An aspartate on a strand of the target, an antibiotic biosynthesis monooxygenase from Actinomycetes, stood out in this site: both chains of the starting antibody Fv reached it, each with an arginine.

Target sequence: MAYVVLATWIAKPGEADAIRKILETVTPGNRAEEKVLAFQAHVSKDDPNTFVLYEKYADASGYADHRGTEAFKTHVLGDAIPRLADRTVREFETIE

Starting design: VH: EVQLVQSGAEVKKPGESLKISCKGSGYTSTLSYIAWVRQMPGKGLEWMGMIEMDLLDIRYSPSFQGQVTISADKSITTAYLQWSSLKASDTAMYYCARREIGNPDGLPYWGQGTLVTVSS VL: DIVMTQTPLSSPVTLGQPASISCRSSQSLELAGGENRLSWLQQRPGQPPRLLIYKASNRFSGVPDRFSGSGAGTDFTLKISRVEAEDVGVYYCMQYALPPYTFGGGTKVEIK

Predicted starting complex, target first:
Amino acid sequence: MAYVVLATWIAKPGEADAIRKILETVTPGNRAEEKVLAFQAHVSKDDPNTFVLYEKYADASGYADHRGTEAFKTHVLGDAIPRLADRTVREFETIE
Amino acid sequence: EVQLVQSGAEVKKPGESLKISCKGSGYTSTLSYIAWVRQMPGKGLEWMGMIEMDLLDIRYSPSFQGQVTISADKSITTAYLQWSSLKASDTAMYYCARREIGNPDGLPYWGQGTLVTVSS
Amino acid sequence: DIVMTQTPLSSPVTLGQPASISCRSSQSLELAGGENRLSWLQQRPGQPPRLLIYKASNRFSGVPDRFSGSGAGTDFTLKISRVEAEDVGVYYCMQYALPPYTFGGGTKVEIK
């Protein structure tokens, strides 16, 4: 079974373009992490300030490892998070 | 059951420092926000700020930015509210409240409150 | 900051009669998909706040069905269909759409 995180990021007014660029920047490196099985950022077709991140890991330790990377600290914690009005995170296990 | 247990009442003098705590139990996930809320005697509720327990991301109300420090020790599921120099106007009840990151349900769990009295 | 205006300030009510509390925000609380980030809290005398309603209309677990929330955008209402003695206290609306989160000024419900 794999461990899945669905994150929703809602950008502050005027911050959507910066969030999009951050997600473009981090995605190749995120996909190269040993325990990351899939990583895909999405922008809502109805609201350009709303993004959904689909993150699939070999197990929960993969998510912990991801949050400990220098890329995460620099680009997510140091750049993206301050630009968000809201952030939610939901955890799942895959069915087969 | 989810519980938030706050540190006991404090009686302090102006200029003294103080750190109060909010310890969570009955859940295992660090994917939560802990908010601090002030209620001055006879007054309404004021959101002071919050800390996301997993990332330790802190957001302050502008009215409280620079006036208090919010912090946490996630290894013991505890959040803190701290003053470096108390003022008489800091006399109030202080609540912590918890919200899950994945469930935007508007602060479902509250601590019992910590009464802070600051007087000469 | 989003300003939350709550009316009335005081609502004395006869037992068994309805009560209605209004909350207006200076900006829309509606996010993508129509979700309104508005909650209602109850604070009984000498107790911490208690969540009643979230997302404008969803009753939190364990909250009696005599409490209902409605509204969208900038205008929201909490209704108590039949006020009971245990409903005495102060009710607050809170927005959690955009930090800093903010509360209404409170409405005191009391038995007359």
């Amino acid at each position: 079974m794999a461990y899945v995180v669905l994150a929703t990021w809602i950008a502050k007014p005027g911050e959507a373009d910066a969030i999009r660029k951050i997600l473009e920047t981090v995605t190749p490196g995120n996909r190269a992490e040993e325990k990351v099985l899939a990583f895909q950022a999405h922008v809502s077709k109805d609201d350009p300030n709303t993004f959904v991140l689909y993150e699939k890991y070999a197990d929960a330790s993969g998510y912990a490892d991801h949050r400990g990377t220098e890329a995460f600290k620099t680009h997510v914690l140091g750049d993206a998070i301050p630009r968000l009005a809201d952030r939610t995170v939901r955890e799942f296990e895959t069915i087969e | 059951e989810v519980q938030l247990v706050q540190s006991g009442a404090e009686v302090k003098k102006p200029g003294e420092s103080l750190k109060i705590s909010c310890k969570g139990s009955g859940y295992t996930s660090t994917l939560s926000y802990i908010a601090w809320v002030r209620q001055m005697p006879g007054k309404g509720l004021e959101w002071m700020g919050m800390i996301e327990m997993d990332l330790l991301d802190i957001r302050y109300s502008p009215s409280f930015q620079g006036q208090v420090t919010i912090s946490a020790d996630k290894s013991i599921t505890t959040a803190y509210l701290q003053w470096s120099s108390l003022k008489a106007s800091d006399t109030a009840m202080y609540y912590c409240a918890r919200r899950e990151i994945g469930n935007p349900d508007g602060l479902p769990y509250w601590g019992q409150g910590t009464l802070v009295t600051v007087s000469s | 900051d989003i300003v939350m205006t709550q009316t009335p300030l005081s609502s004395p009510v006869t037992l068994g009669q309805p009560a209605s509390i209004s909350c207006r925000s200076s900006q829309s609380l509606e996010l993508a998909g129509g979700e309104n980030r508005l909650s209602w809290l109850q604070q009984r005398p000498g107790q911490p706040p208690r969540l009643l309603i979230y997302k404008a209309s969803n009753r939190f677990s364990g909250v009696p069905d005599r409490f209902s929330g409605s509204g969208a955008g900038t205008d929201f209402t909490l209704k108590i269909s039949r006020v009971e003695a245990e409903d005495v206290g102060v009710y607050y609306c809170m927005q959690y759409a955009l930090p800093p989160y903010t509360f209404g000024g409170g409405t005191k419900v009391e038995i007359k």

Every structure and outcome here was computed by structure prediction, and none was measured in an assay. Numbering is sequential along each chain, and antibody residues are marked heavy or light.

That aspartate, target Asp86, formed salt bridges with heavy Arg99 and light Arg37. Heavy CDR3 followed the target strand from Thr88 to Arg90, while heavy CDR2 met target Arg87 and the helical residues Arg67, Phe72, Leu77 and Ile81. Each candidate was made from the incumbent, the best design so far, and compared with it.

The first candidate carried heavy Asp54Glu, and computed binding went down. The CDR2 aspartate had formed a salt bridge with target Arg67, whereas the variant could not be placed reliably. Glutamate keeps the charge but adds a methylene, so the pairing may depend on side-chain length.

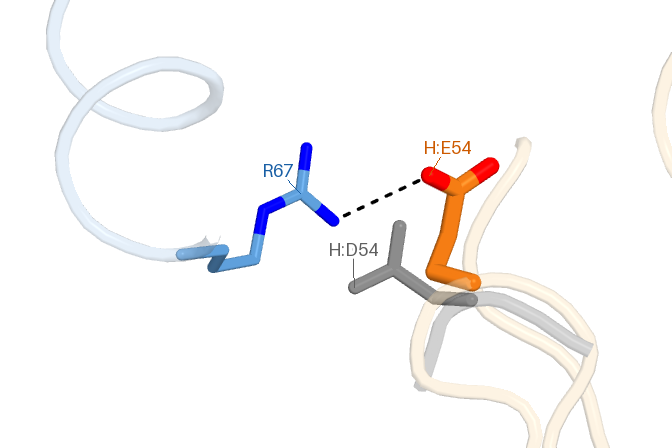
Heavy Asp54Glu beside target Arg67, with the old side chain in gray, the new one in orange and the target in blue. In every panel, a dashed line is a polar contact in that particular model; the text follows the consensus of the predictions, so the two can differ.

Heavy Ile101Ala was predicted to be neutral and was not kept. The CDR3 isoleucine had rested against target Thr88 and Val89. Alanine instead made a main-chain hydrogen bond with the Val89 backbone, and heavy Arg99 gained a bond to the backbone of target Arg87. These bonds may have offset the lost packing.

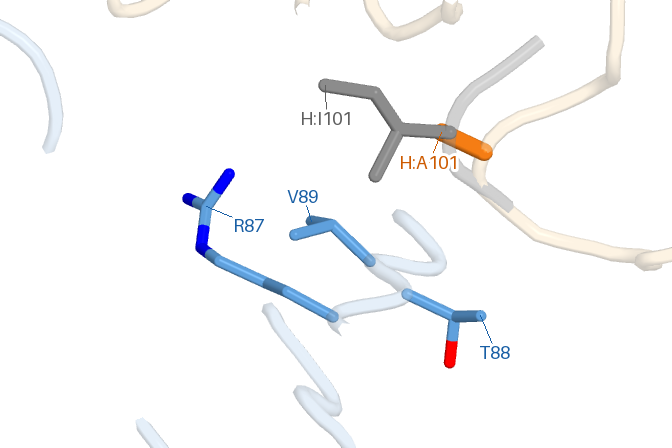
Heavy Ile101Ala with target Arg87, Thr88 and Val89.

Pairing heavy Gly102Ser with light Arg37Tyr gave a predicted loss. The glycine backbone had hydrogen-bonded to target Arg90, and the arginine had paired with target Asp86. Tyrosine cannot supply that charge, but the variant had no dependable pose, and this candidate alone could not separate the mutations.

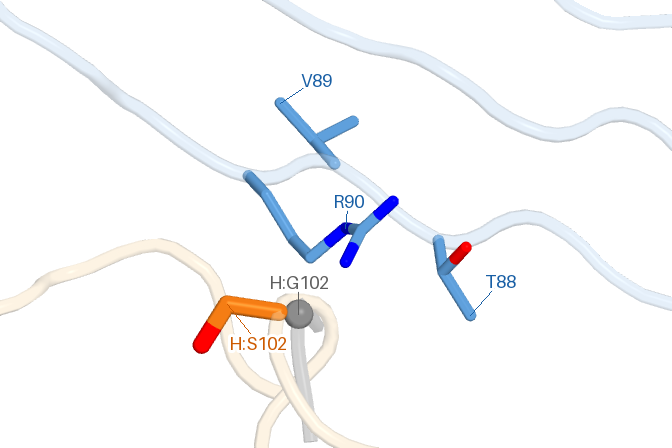
Heavy Gly102Ser with target Thr88, Val89 and Arg90.

Light Pro99Phe, in CDR3, made a poorer predicted binder. Proline had sat against target Ala85, and with phenylalanine the placement of the antibody became uncertain. A compact ring that also restrains the loop may suit this spot better than a bulky aromatic group.

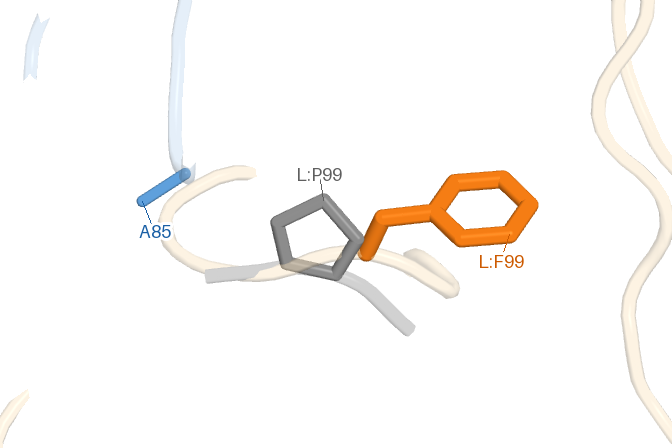
Light Pro99Phe beside target Ala85.

With heavy Tyr33Glu and heavy Ile101Arg together, the modelled interface deteriorated. The CDR1 tyrosine had hydrogen-bonded to the backbone of target Arg87, and the isoleucine had covered target Thr88 and Val89. Both mutations put charge where neutral side chains had met the strand, but no trustworthy complex emerged to show which mattered.

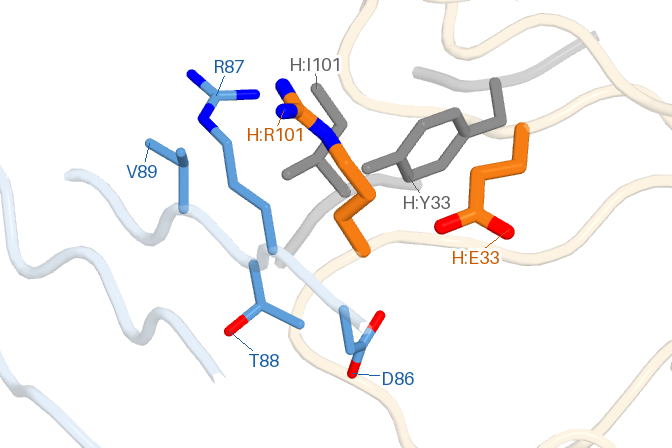
Heavy Tyr33Glu and Ile101Arg with target Asp86, Arg87, Thr88 and Val89.

Heavy Tyr33Glu alone was also predicted to be deleterious, so it needed no help from the arginine to cause a loss. The pose was again unresolved. A charged glutamate is shorter than tyrosine and lacks its hydrogen-bond donor, so it probably could not maintain the link to the target Arg87 backbone.

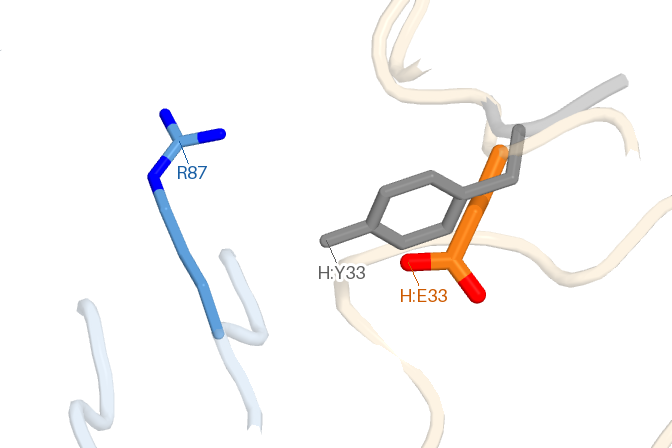
Heavy Tyr33Glu beside target Arg87.

When heavy Gly102Ser was tried by itself, computed binding went up, and this candidate became the incumbent. Serine kept the backbone hydrogen bond to target Arg90, while light Ala32 lost contact with target Asp47. The contacts did not explain the gain, though serine may have steadied the loop. The result pointed to light Arg37Tyr as the liability in the earlier pair.

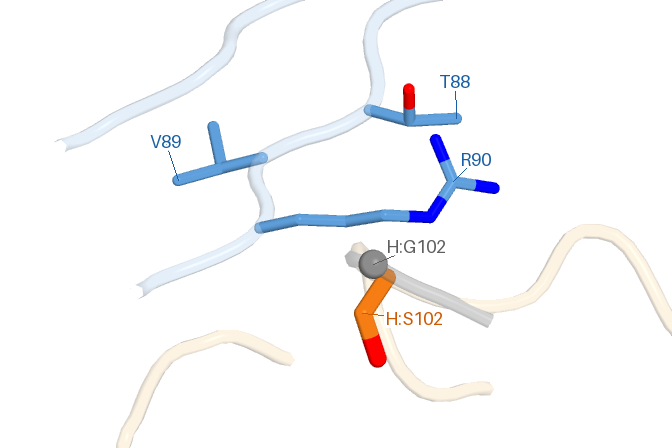
Heavy Gly102Ser alongside target Thr88, Val89 and Arg90.

Heavy Leu55Ala brought a large predicted loss. In the incumbent, this CDR2 leucine nestled against target Phe72 and Leu77, but the alanine variant found no convincing fit. A methyl group was probably too short to cover this hydrophobic patch.

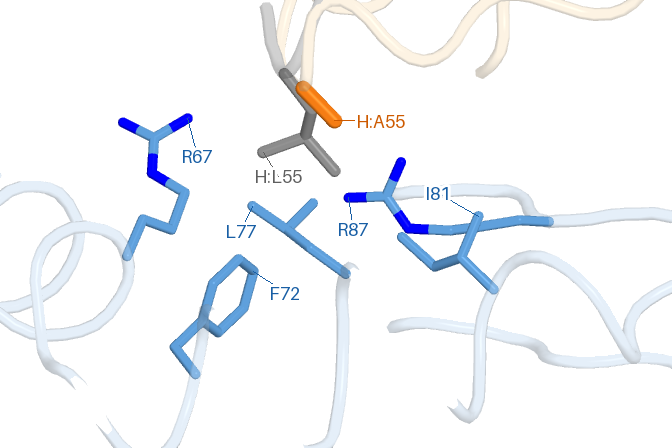
Heavy Leu55Ala, laid onto the earlier design's pose, with target Arg67, Phe72, Leu77, Ile81 and Arg87.

Computed binding went down with light Ala32Lys. The CDR1 alanine had lain against target Ile10 and Thr50, whereas lysine leaned on target Asp47 without forming a salt bridge. Nearness to an opposite charge apparently did not repay the packing given up.

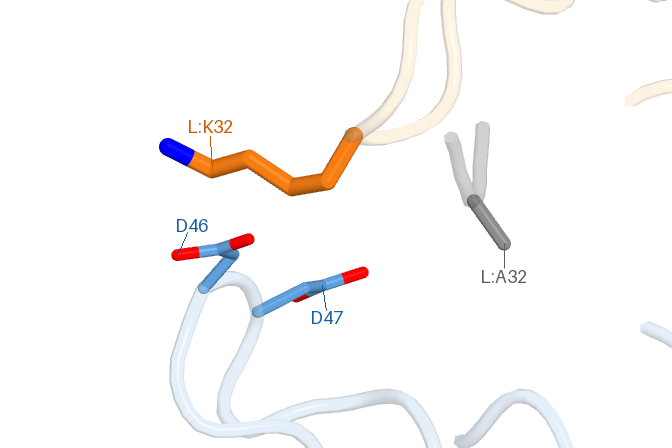
Light Ala32Lys with target Asp46 and Asp47, the old binder laid onto the new pose.

Light Pro99Gly was predicted to be strongly deleterious. The proline's contact with target Ala85 gave way to an ill-defined complex. Glycine removes both the ring's surface and its restraint on the backbone. Since phenylalanine had also fared poorly, the position seemed to need proline's particular shape or stiffness.

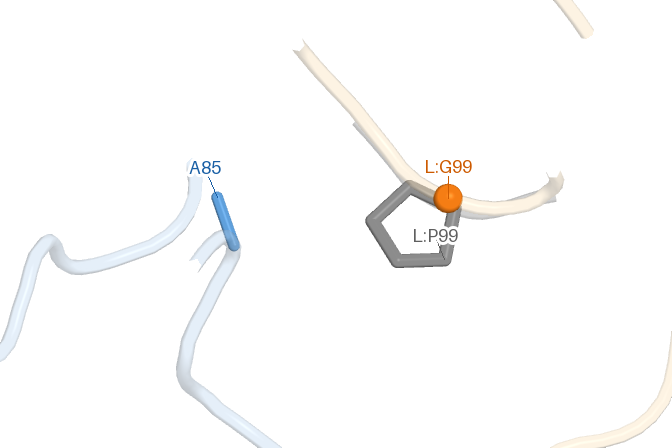
Light Pro99Gly beside target Ala85.

Light Ala32Tyr left computed binding about the same, and the incumbent stayed. Tyrosine retained the contact with target Ile10 but not the one with Thr50. There appeared to be room for a large neutral side chain here, with no evident reward for it.

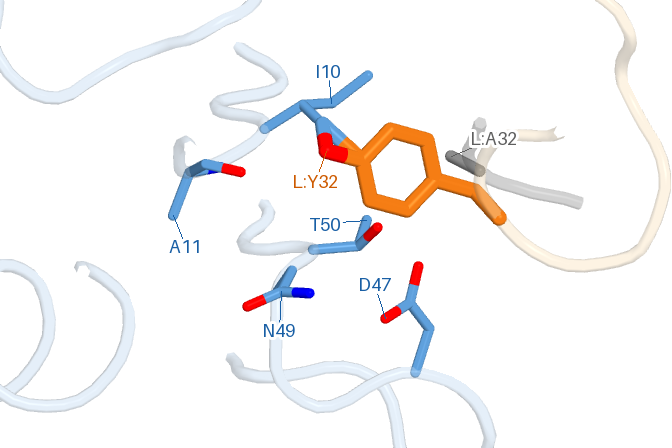
Light Ala32Tyr with target Ile10, Ala11, Asp47, Asn49 and Thr50.

Heavy Asp57Phe and heavy Pro104Ser came together, and the modelled interface improved greatly, so both were carried forward. The CDR2 aspartate had only grazed target Ile81, whereas phenylalanine lay against Ile81 and Pro82, matching a nonpolar surface with a nonpolar ring. In CDR3, proline had skimmed target Asp86 and Arg90, and serine now hydrogen-bonded to Asp86. Either change could have helped, and neither was tested alone.

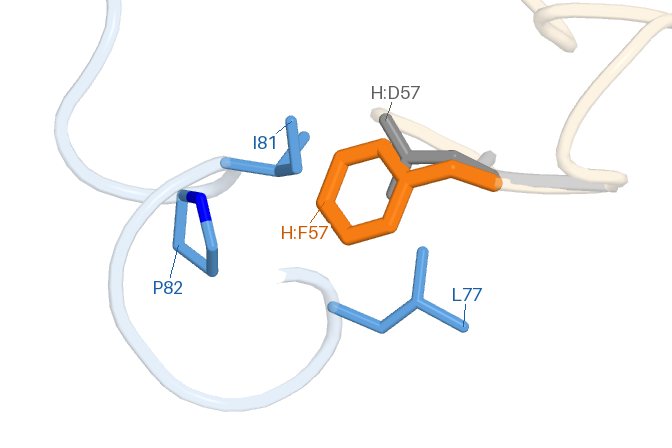
Heavy Asp57Phe with target Leu77, Ile81 and Pro82.

The candidate with heavy Ser104Lys and light Leu31Phe was a far poorer predicted binder. Lysine traded the serine's hydrogen bond to target Asp86 for contact with Thr88. The light CDR1 leucine had touched target Ile10 and Ala85, but phenylalanine kept only Ile10. Either larger side chain may have fitted badly, and their shares of the loss were unknown.

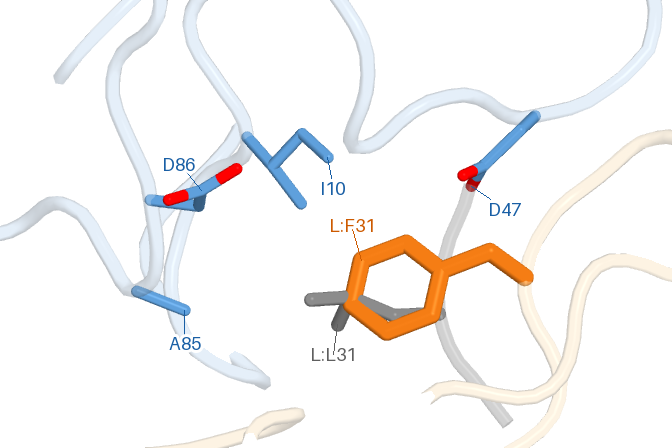
Light Leu31Phe with target Ile10, Asp47, Ala85 and Asp86.

Light Leu31Glu with light Tyr101Val sent computed binding sharply down. Leucine had met target Ile10 and Ala85, and the CDR3 tyrosine had brushed Ala85, but neither replacement held a consistent contact. The antibody shifted, separating heavy Phe57 from target Pro82 and breaking the hydrogen bonds from heavy Arg59 to the target Ile81 backbone and from heavy Ser104 to target Asp86. New packing against target Ala85, Asp86 and Arg90 did not compensate. A carboxylate probably suited the nonpolar patch poorly, though removing the tyrosine may also have mattered.

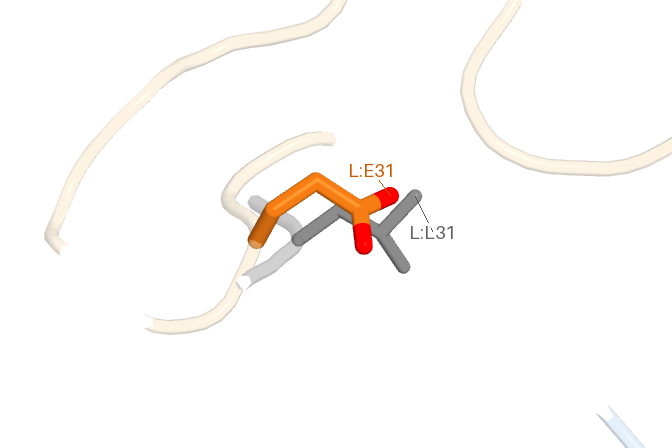
Light Leu31Glu, the old binder laid onto the new pose, with no target residue near enough to draw.

Light Arg37His produced a predicted loss. The CDR1 salt bridge to target Asp86 dwindled to a glancing contact. Histidine is shorter and mostly uncharged, so this result, like the earlier tyrosine, suggested a need for arginine's reach and charge.

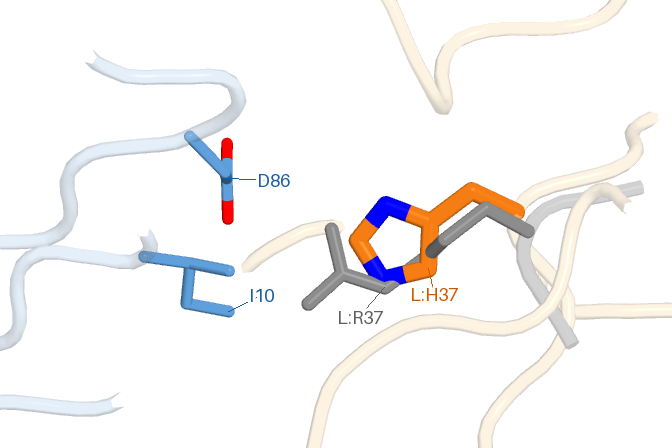
Light Arg37His with target Ile10 and Asp86.

Heavy Leu31Lys was predicted to be beneficial and joined the incumbent. The CDR1 leucine had simply rested against target Glu91, while lysine formed a salt bridge with it. That pairing apparently outweighed the contacts lost elsewhere: heavy Leu55 with target Arg87, heavy Phe57 with target Pro82, and the hydrogen bond from heavy Ser104 to target Asp86.

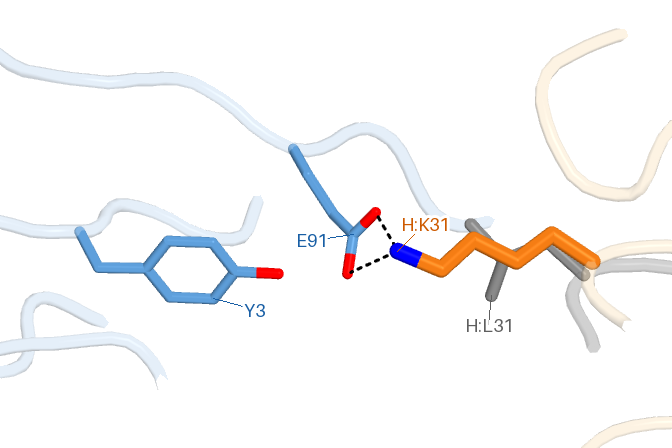
Heavy Leu31Lys with target Tyr3 and Glu91.

Combining heavy Asp54Ile with light Leu31Met made the modelled interface deteriorate severely. The aspartate had paired with target Arg67, while the leucine by then only brushed target Ile10 and Asp47. No reliable arrangement was found for the variant. Losing the salt bridge was a plausible cause, but a contribution from methionine could not be excluded.

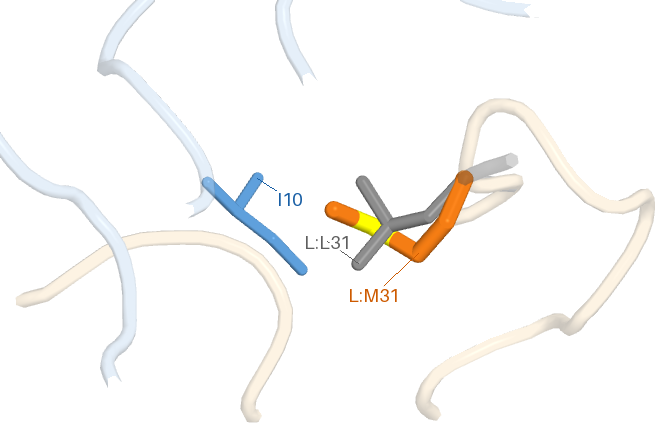
Light Leu31Met, laid onto the earlier design's pose, beside target Ile10.

The best design overall carried heavy Leu31Lys, Asp57Phe, Gly102Ser and Pro104Ser, with the light chain unchanged. It was a far better predicted binder than the start, and its interface was modelled with confidence.

Final design: VH: EVQLVQSGAEVKKPGESLKISCKGSGYTSTKSYIAWVRQMPGKGLEWMGMIEMDLLFIRYSPSFQGQVTISADKSITTAYLQWSSLKASDTAMYYCARREISNSDGLPYWGQGTLVTVSS VL: DIVMTQTPLSSPVTLGQPASISCRSSQSLELAGGENRLSWLQQRPGQPPRLLIYKASNRFSGVPDRFSGSGAGTDFTLKISRVEAEDVGVYYCMQYALPPYTFGGGTKVEIK

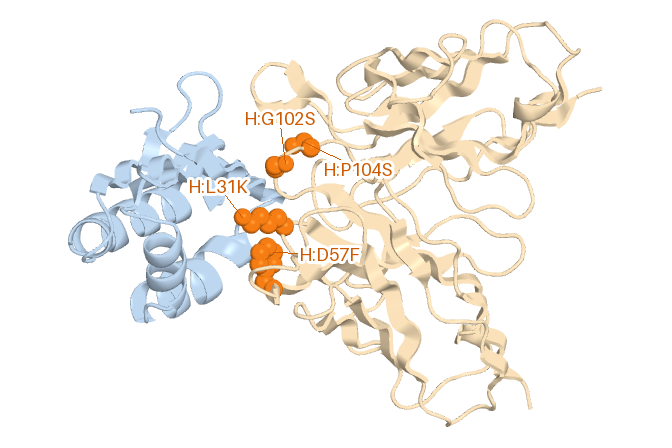
The final complex, with the target in pale blue, the binder in pale orange and the side chains that differ from the start as orange spheres.

Against this target, the predictions favored matched charges of suitable reach: heavy Asp54 for target Arg67, light Arg37 for target Asp86, and heavy Lys31 for target Glu91. Salt bridges from heavy Glu52 to target Arg87 and from heavy Arg99 to target Asp86 were also present, though those positions were never varied. Nonpolar surfaces were best served by heavy Leu55 at target Phe72 and Leu77, and by light Pro99 at target Ala85. Along the strand, the models preferred tyrosine at heavy 33 and serine at heavy 102. An aromatic ring at heavy 57, facing target Ile81, and a small polar residue at heavy 104 were favored as a pair.

Alanine at heavy 101 and tyrosine at light 32 were tolerated without predicted gain. The predictions argued against lengthening heavy Asp54, trimming heavy Leu55, making heavy Tyr33 acidic, neutralizing light Arg37, replacing light Pro99 or putting lysine at light 32. They also suggested keeping light Leu31, although it was only ever changed alongside another mutation.